# Nanobody substitutions against a TssQ family lipoprotein

The target was a TssQ family T6SS-associated lipoprotein from Ottowia.

Target sequence: MYAEGLRLYRAGRYDEAIARFAAVQAPTALRVQALKHTAFSYCVTNRLPSCQRAFQDALALAPGFRLSKAERGHPVWGPVFDKALLQSQPARRRR

Starting nanobody, numbered sequentially along the chain: QVQLVESGGGLVQAGGSLRLSCAASGFTISGATTYWYRQAPGKEREWVAAILGDEGDKRYADSVKGRFTISRDNAKNTVYLQMNSLKPEDTAVYYCNVDVRLSNGRYRGYWGQGTQVTVSA

Modelled complex:
């Protein structure tokens, strides 16, 4: 499931990739990677709210999740990840 | 029938320059976001530069800012990457990538076959 999703993503078949990534539920580390690529696919297809939600879901499962050096700074998903990261940190918001 | 064909790669010494071309057919490049990516052996494919939509805003990865310039010639339906002050770490296959909005409103990503850039010390 994950490997097929990644192949589809790299081929630019974003909606098919998202469907395959949705089936990846375990282990947690793999699910986080699937959510990351789901976010990438949403972002590059101009579905920014869905992109942000996918990043938020990944951060909920793994609060230490970060984009790699190769991924960081990307003009479309970079800002969306930064927003998701900021909003996922309850300590920054007052109780 | 969307096609992207990269060209302009080659062997160059450190400090040198190359200009890559990405010639598009089957769609109009002026309204599309075009990316340059690169992939070195054993590494992840990484984003390098982008020219965004109709406005043509330009964005660069930190590792190439000030050295690389992306541009677009709408009359030739072509995007360029001017690479100056090249370093051995710029050695990679460079790929052109466009996310095309199809007539049904859905997006499809297209990739060229890539062009090799090799920078010798």
């Amino acid at each position: 499931m994950y490997a097929e999703g990644l192949r589809l993503y790299r081929a630019g078949r974003y909606d098919e990739a998202i469907a395959r990534f949705a089936a990846v539920q375990a282990p947690t580390a793999l699910r986080v990677q699937a959510l990351k690529h789901t976010a990438f696919s949403y972002c590059v297809t101009n579905r920014l709210p869905s992109c942000q939600r996918a990043f938020q879901d990944a951060l909920a499962l793994a609060p230490g999740f970060r984009l790699s050096k190769a991924e960081r700074g990307h003009p479309v998903w970079g800002p969306v990840f930064d927003k998701a990261l900021l909003q996922s940190q309850p300590a920054r918001r007052r109780r | 029938q969307v096609q992207l064909v990269e060209s302009g790669g080659g062997l160059v010494q450190a400090g040198g320059s190359l200009r890559l071309s990405c010639a598009a057919s089957g769609f109009t490049i002026s309204g599309a976001t075009t990316y340059w990516y690169r992939q070195a052996p054993g590494k992840e494919r990484e984003w390098v530069a982008a020219i965004l939509g109709d406005e043509g805003d330009k964005r660069y990865a930190d590792s190439v800012k000030g050295r690389f310039t992306i541009s677009r010639d709408n009359a030739k339906n072509t995007v360029y990457l001017q690479m100056n002050s090249l370093k051995p770490e710029d050695t990679a296959v460079y790929y052109c990538n466009v996310d095309v909005r199809l007539s049904n409103g859905r997006y499809r990503g297209y990739w060229g076959q890539g062009t090799q850039v090799t920078v010798s010390a």

All structures and changes in binding were predicted by a computational model, not measured.

## Trial 1: T33N+R108F

T33N+R108F ranked worse than the starting nanobody, which remained the template, the best design so far. Binder R108 in CDR3 had rested against target R13, while T33 in CDR1 had no steady contact. The variant could not be placed reliably, so its contacts were unknown and neither substitution could be singled out.

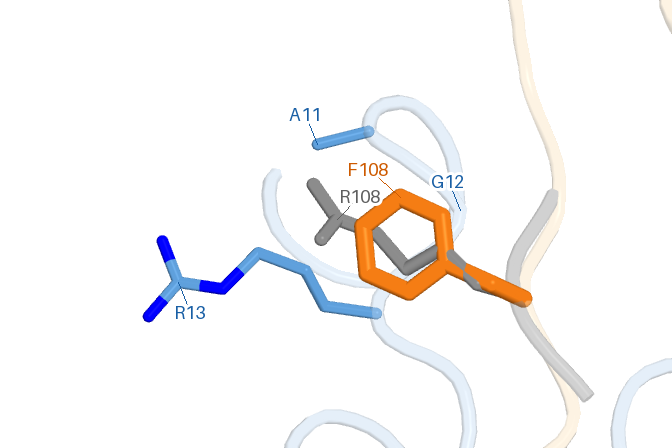
R108F beside target A11, G12 and R13, with the old side chain gray, the new one orange and target residues blue. Only one of the repeated predictions is pictured each time, with dashes for its possible hydrogen bonds; only those that persist from model to model count as bonds in the text.

## Trial 2: R106L+G109Y

Predicted affinity fell sharply with R106L+G109Y. In the template's CDR3, R106 formed a salt bridge with target D15, and G109 made a backbone-to-backbone hydrogen bond with target G12. Leucine removed the charge, and tyrosine may have crowded the closely paired backbones, though there was no dependable pose to confirm this.

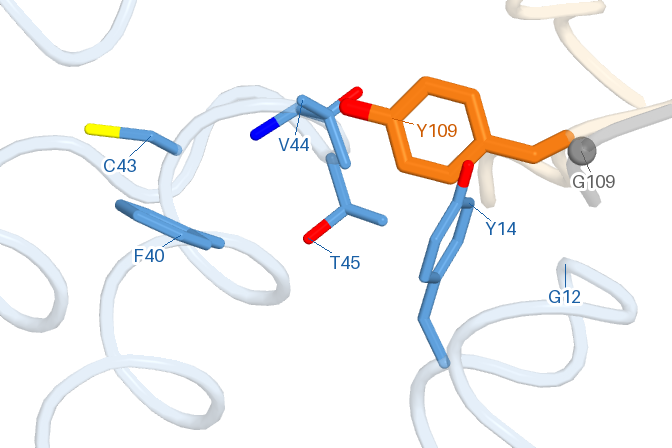
G109Y overlaid on the template's pose, near target G12, Y14, V44 and T45.

## Trial 3: Y35S+D99M+R108K

Y35S+D99M+R108K ranked far worse. Binder Y35 in CDR1 had lain against target H74 and V76, D99 in CDR3 had hydrogen-bonded to target Y14, and R108 had met target R13. The new geometry was uncertain, but losing both an aromatic ring and a good hydrogen-bond acceptor was a plausible cost.

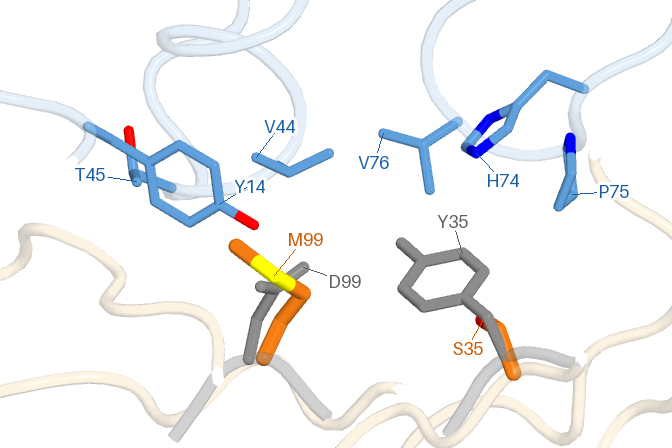
Y35S+D99M overlaid on the template's pose, with target Y14, V44, H74 and V76.

## Trial 4: A50Q+R106K+Y107N

The modelled interface deteriorated greatly with A50Q+R106K+Y107N, leaving no trustworthy pose. Binder A50 in CDR2 had only grazed target P75, and Y107 had covered target T45 and N46. Lysine preserved the charge that had paired with target D15, but glutamine may have been too bulky, or asparagine too small.

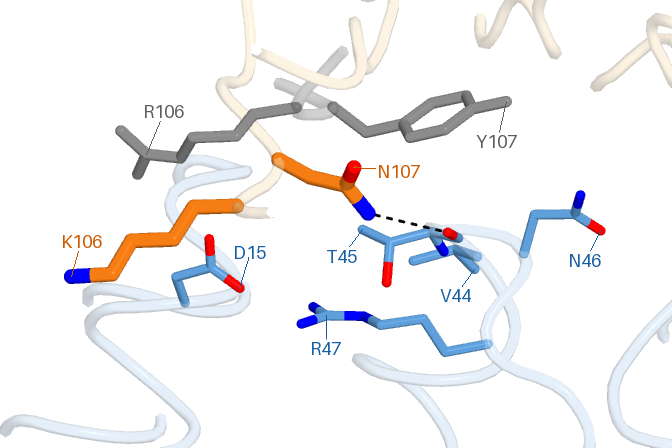
R106K+Y107N near target D15, T45, N46 and R47.

## Trial 5: Y35L+N97I+G109F

Y35L+N97I+G109F also ranked far worse, and its placement was unresolved. Binder N97 had lacked a steady partner. The other substitutions removed the ring beside target H74 and added one where glycine had bonded to target G12, either of which could have disturbed the fit.

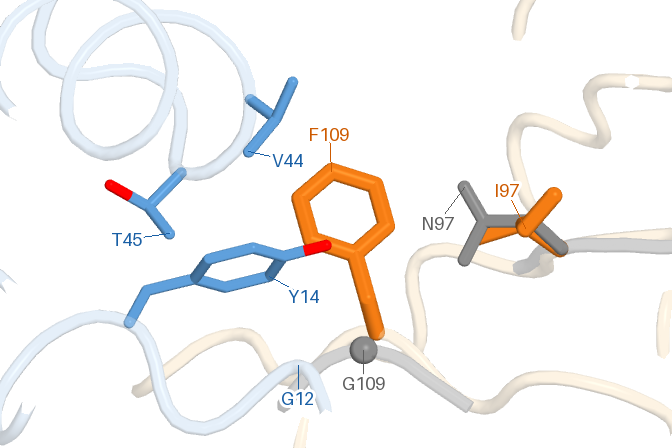
N97I+G109F superimposed on the template's pose, beside target G12, Y14, V44 and T45.

## Trial 6: Y35L+R59P

With Y35L+R59P, predicted affinity fell steeply. Binder Y35 and R59 had together contacted the target stretch from H74 to V76. No reliable complex emerged; leucine may have replaced the flat ring poorly, and proline may have distorted CDR2.

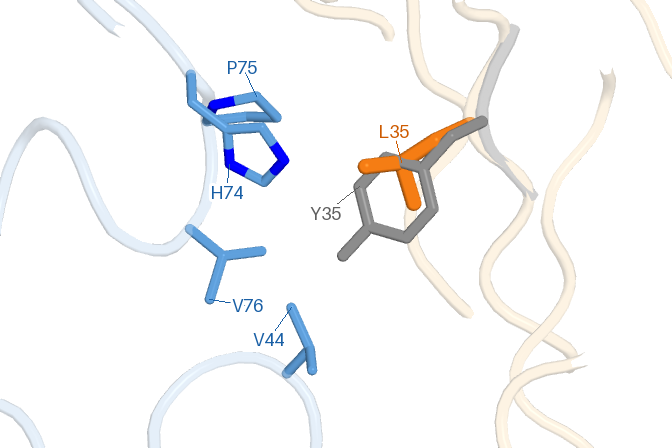
Y35L laid onto the template's pose, with target V44, H74, P75 and V76.

## Trial 7: R59W+D99I

R59W+D99I left the ranking about unchanged and was not kept. Binder W59 touched target P75 as arginine had. I99 still leaned on target Y14 but lost the hydrogen bond to it and the contact with target V44, while binder Y107 lost target N46. The hydrogen bond thus seemed dispensable here, although tryptophan may have offset its loss.

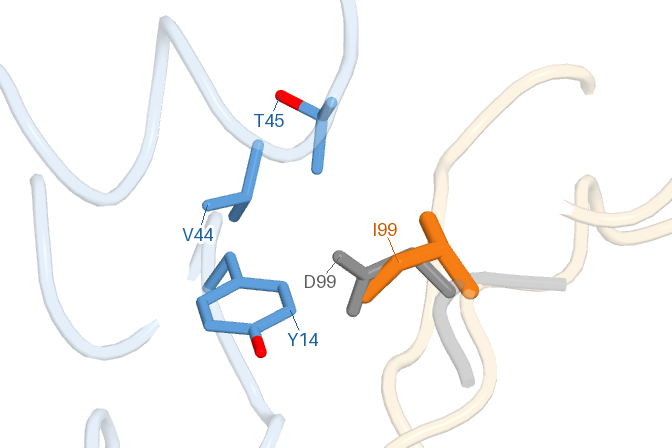
D99I beside target Y14, V44 and T45.

## Trial 8: R108T+G109N

R108T+G109N ranked far below the template. The original binder residues had met the target loop at R13 and G12, and their replacements could not be positioned with confidence. Threonine's shorter reach or the loss of glycine's compact, flexible backbone could have been responsible.

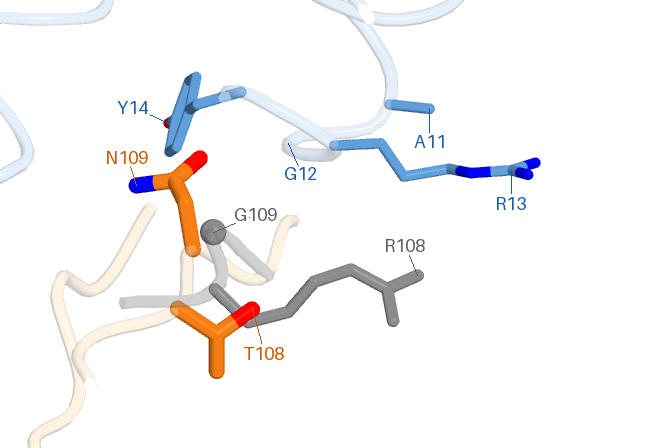
R108T+G109N overlaid on the template's pose, along target A11, G12, R13 and Y14.

## Trial 9: Y35H+D99A+R106G

A large fall in predicted affinity followed Y35H+D99A+R106G. Alanine could not reproduce aspartate's hydrogen bond to target Y14, glycine could not form the salt bridge with target D15, and histidine offered target H74 and V76 a smaller ring. These losses may have added up, but the variant's pose was uncertain.

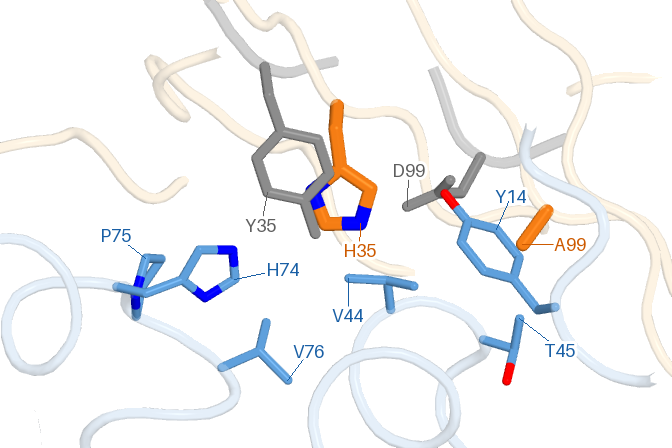
Y35H+D99A with target Y14, V44, H74 and V76.

## Trial 10: Y35F+D99E

Y35F+D99E ranked far worse, although both substitutions were conservative. The binder lost a hydroxyl from the ring beside target H74 and lengthened the acid that had bonded to target Y14. Either detail might have mattered, and no credible pose was available to distinguish them.

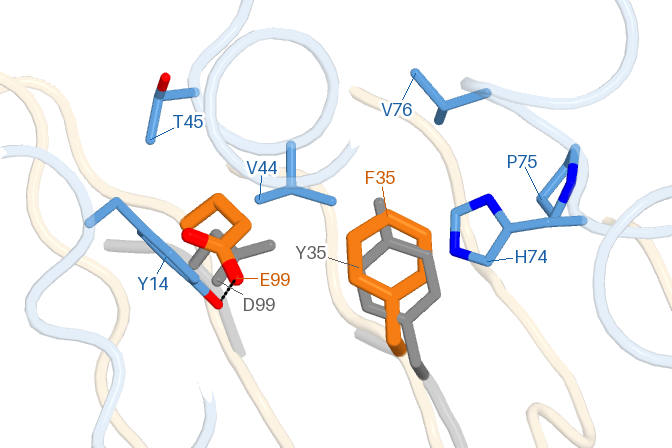
Y35F+D99E near target Y14, V44, H74 and V76.

## Trial 11: R59I+R106L

R59I+R106L made the modelled interface deteriorate severely. Both binder arginines had touched the target, R59 at P75 and R106 at D15. The variant's contacts were unresolved, so the lost salt bridge could not be separated from the effect of a branched side chain in CDR2.

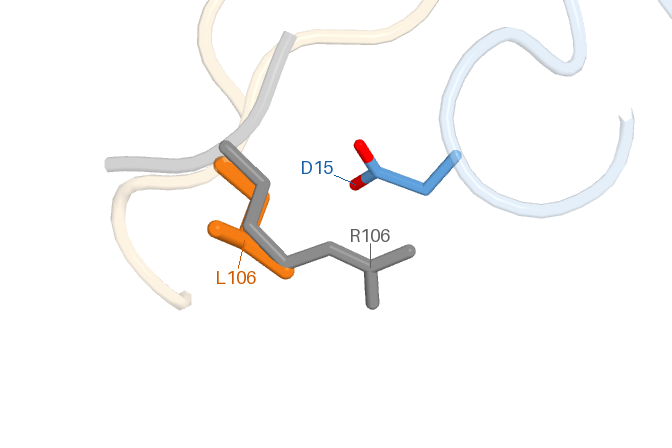
R106L superimposed on the template's pose, next to target D15.

## Trial 12: Y35F+Y107R+G109V

Predicted affinity dropped heavily for Y35F+Y107R+G109V, which had no reliable placement. The substitutions altered binder contacts with target H74, T45 and G12, respectively. Like the earlier replacements of G109, valine may have obstructed the backbone pairing, although none was tested alone.

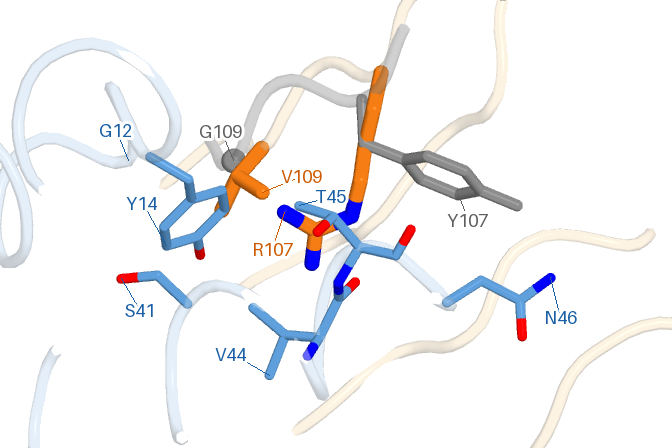
Y107R+G109V laid onto the template's pose, near target G12, Y14, T45 and N46.

## Trial 13: Y35F+D99N+R108F

Y35F+D99N+R108F ranked better and became the template. Binder F35 retained target H74 and V76 and added V44 and P75. N99 kept the hydrogen bond to target Y14, and F108 spread across target G12 as well as R13. Binder Y107 gained a backbone hydrogen bond to target D15 and exchanged target N46 for R47. Meanwhile, the binder lost the R106 salt bridge and the hydrogen bond from W111 to the backbone of target R10.

A neutral amide may have been easier than a carboxylate to bury against target Y14 and V44. Since Y35F and R108F had each appeared in losing variants, D99N was a plausible contributor, but it was not isolated.

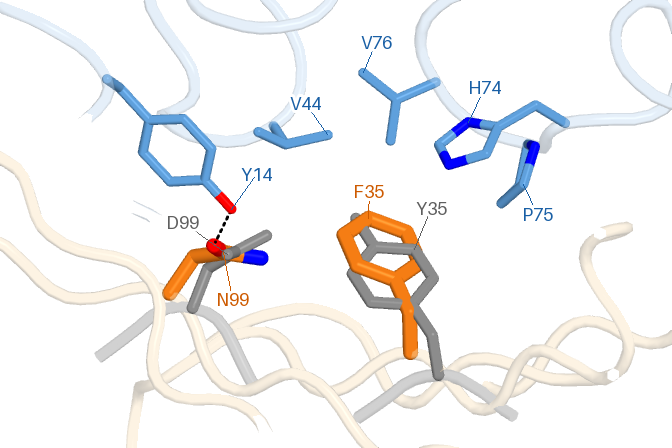
Y35F+D99N among target Y14, V44, H74, P75 and V76.

## Trial 14: F35Y+Y107F

Predicted affinity rose with F35Y+Y107F, and both were carried forward. The restored binder Y35 contacted target V44, H74 and V76, but no longer P75. F107 preserved the contacts with target T45 and R47 and the backbone bond to target D15, so these needed no tyrosine hydroxyl. The contacts did not explain the gain.

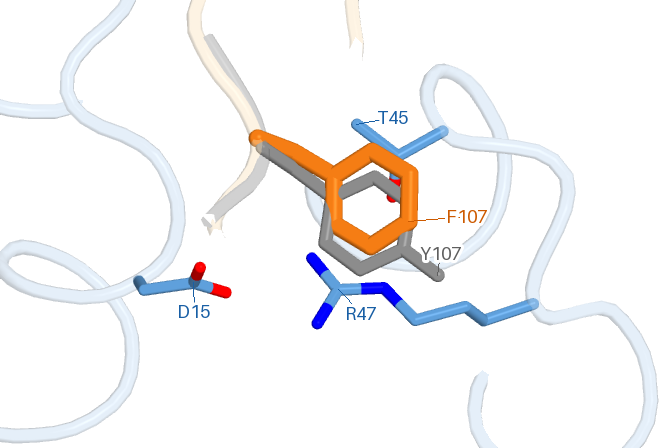
Y107F beside target D15, T45 and R47.

## Trial 15: R106L+F107Y

The modelled interface improved with R106L+F107Y, giving a new template. Binder R106 had by then only brushed target D15, whereas L106 settled against it. Y107 kept the same partners as phenylalanine. With the salt bridge already gone, leucine may have added packing at little cost; in trials 2 and 11 it had replaced an intact bridge, alongside different substitutions.

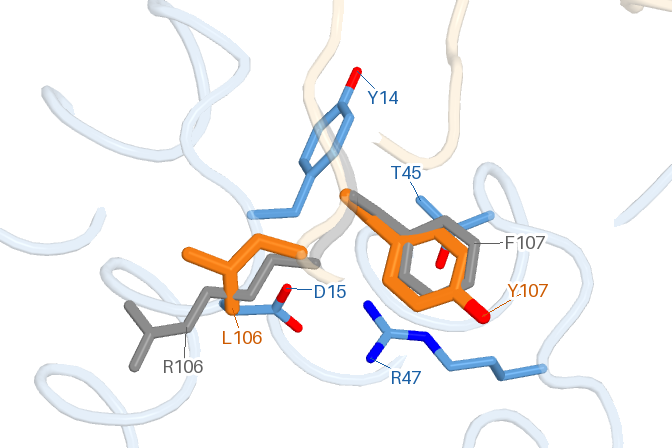
R106L+F107Y with target Y14, D15, T45 and R47.

## Trial 16: Y35F+K58T

Y35F+K58T ranked far worse and was dropped. Binder F35 kept target H74, P75 and V76 and added V44, while position 58 in CDR2 had no steady contact before or after. Elsewhere, framework residues E44 and E46 lost target A70, and binder N99 lost a hydrogen bond to the backbone of target V44. This suggested a shift in the nanobody's seating, which either substitution could have caused.

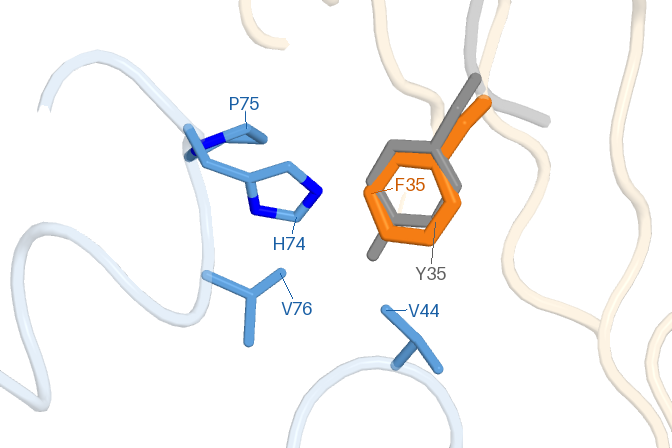
Y35F near target V44, H74, P75 and V76.

## Trial 17: A50V+K58T

Predicted affinity fell greatly with A50V+K58T, so the template stood. Binder V50 met target P75 more fully than alanine had, but Y35, E46 and N99 lost their packing against target V76, A70 and V44, respectively. Valine may have pushed the surfaces apart, although K58T, shared with the previous trial, could also have acted indirectly.

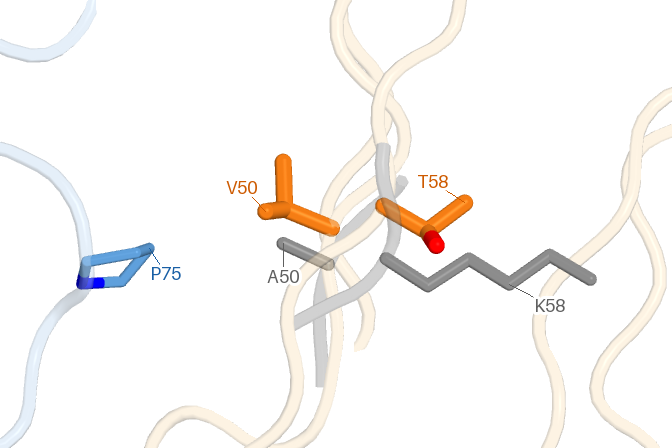
A50V+K58T with target P75.

## The final design: D99N+R106L+R108F

The template from trial 15 was the best overall. It ranked far better than the starting nanobody, and its interface was predicted with confidence.

Final sequence: QVQLVESGGGLVQAGGSLRLSCAASGFTISGATTYWYRQAPGKEREWVAAILGDEGDKRYADSVKGRFTISRDNAKNTVYLQMNSLKPEDTAVYYCNVNVRLSNGLYFGYWGQGTQVTVSA

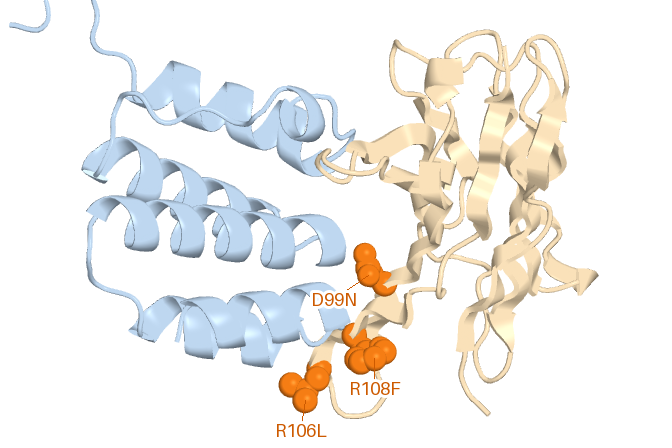
The final complex, with the target pale blue, the binder pale orange and the side chains of D99N+R106L+R108F as orange spheres.

## What this target wants from a binder

In CDR3, the predictions favored a compact, neutral hydrogen-bonding residue, N99, against target Y14 and V44. They also favored L106 against target D15, an aromatic residue at 107 over target T45 and R47, F108 across target G12 and R13, and G109 paired with the backbone of target G12.

A second patch surrounded target H74 and P75. It used the binder's aromatic Y35, Y37 and W47, with Y37 hydrogen-bonding to H74, and a large side chain at 59. Binder E44 and E46 added contacts with target A70. These framework residues (37, 44, 46 and 47) were never varied.

The predictions disfavored variants that replaced binder G109, put serine, leucine or histidine at 35, made 107 nonaromatic, enlarged A50, carried K58T, or placed proline or isoleucine at 59. Every trial combined substitutions, so these preferences were inferred from combinations and may depend on the surrounding residues.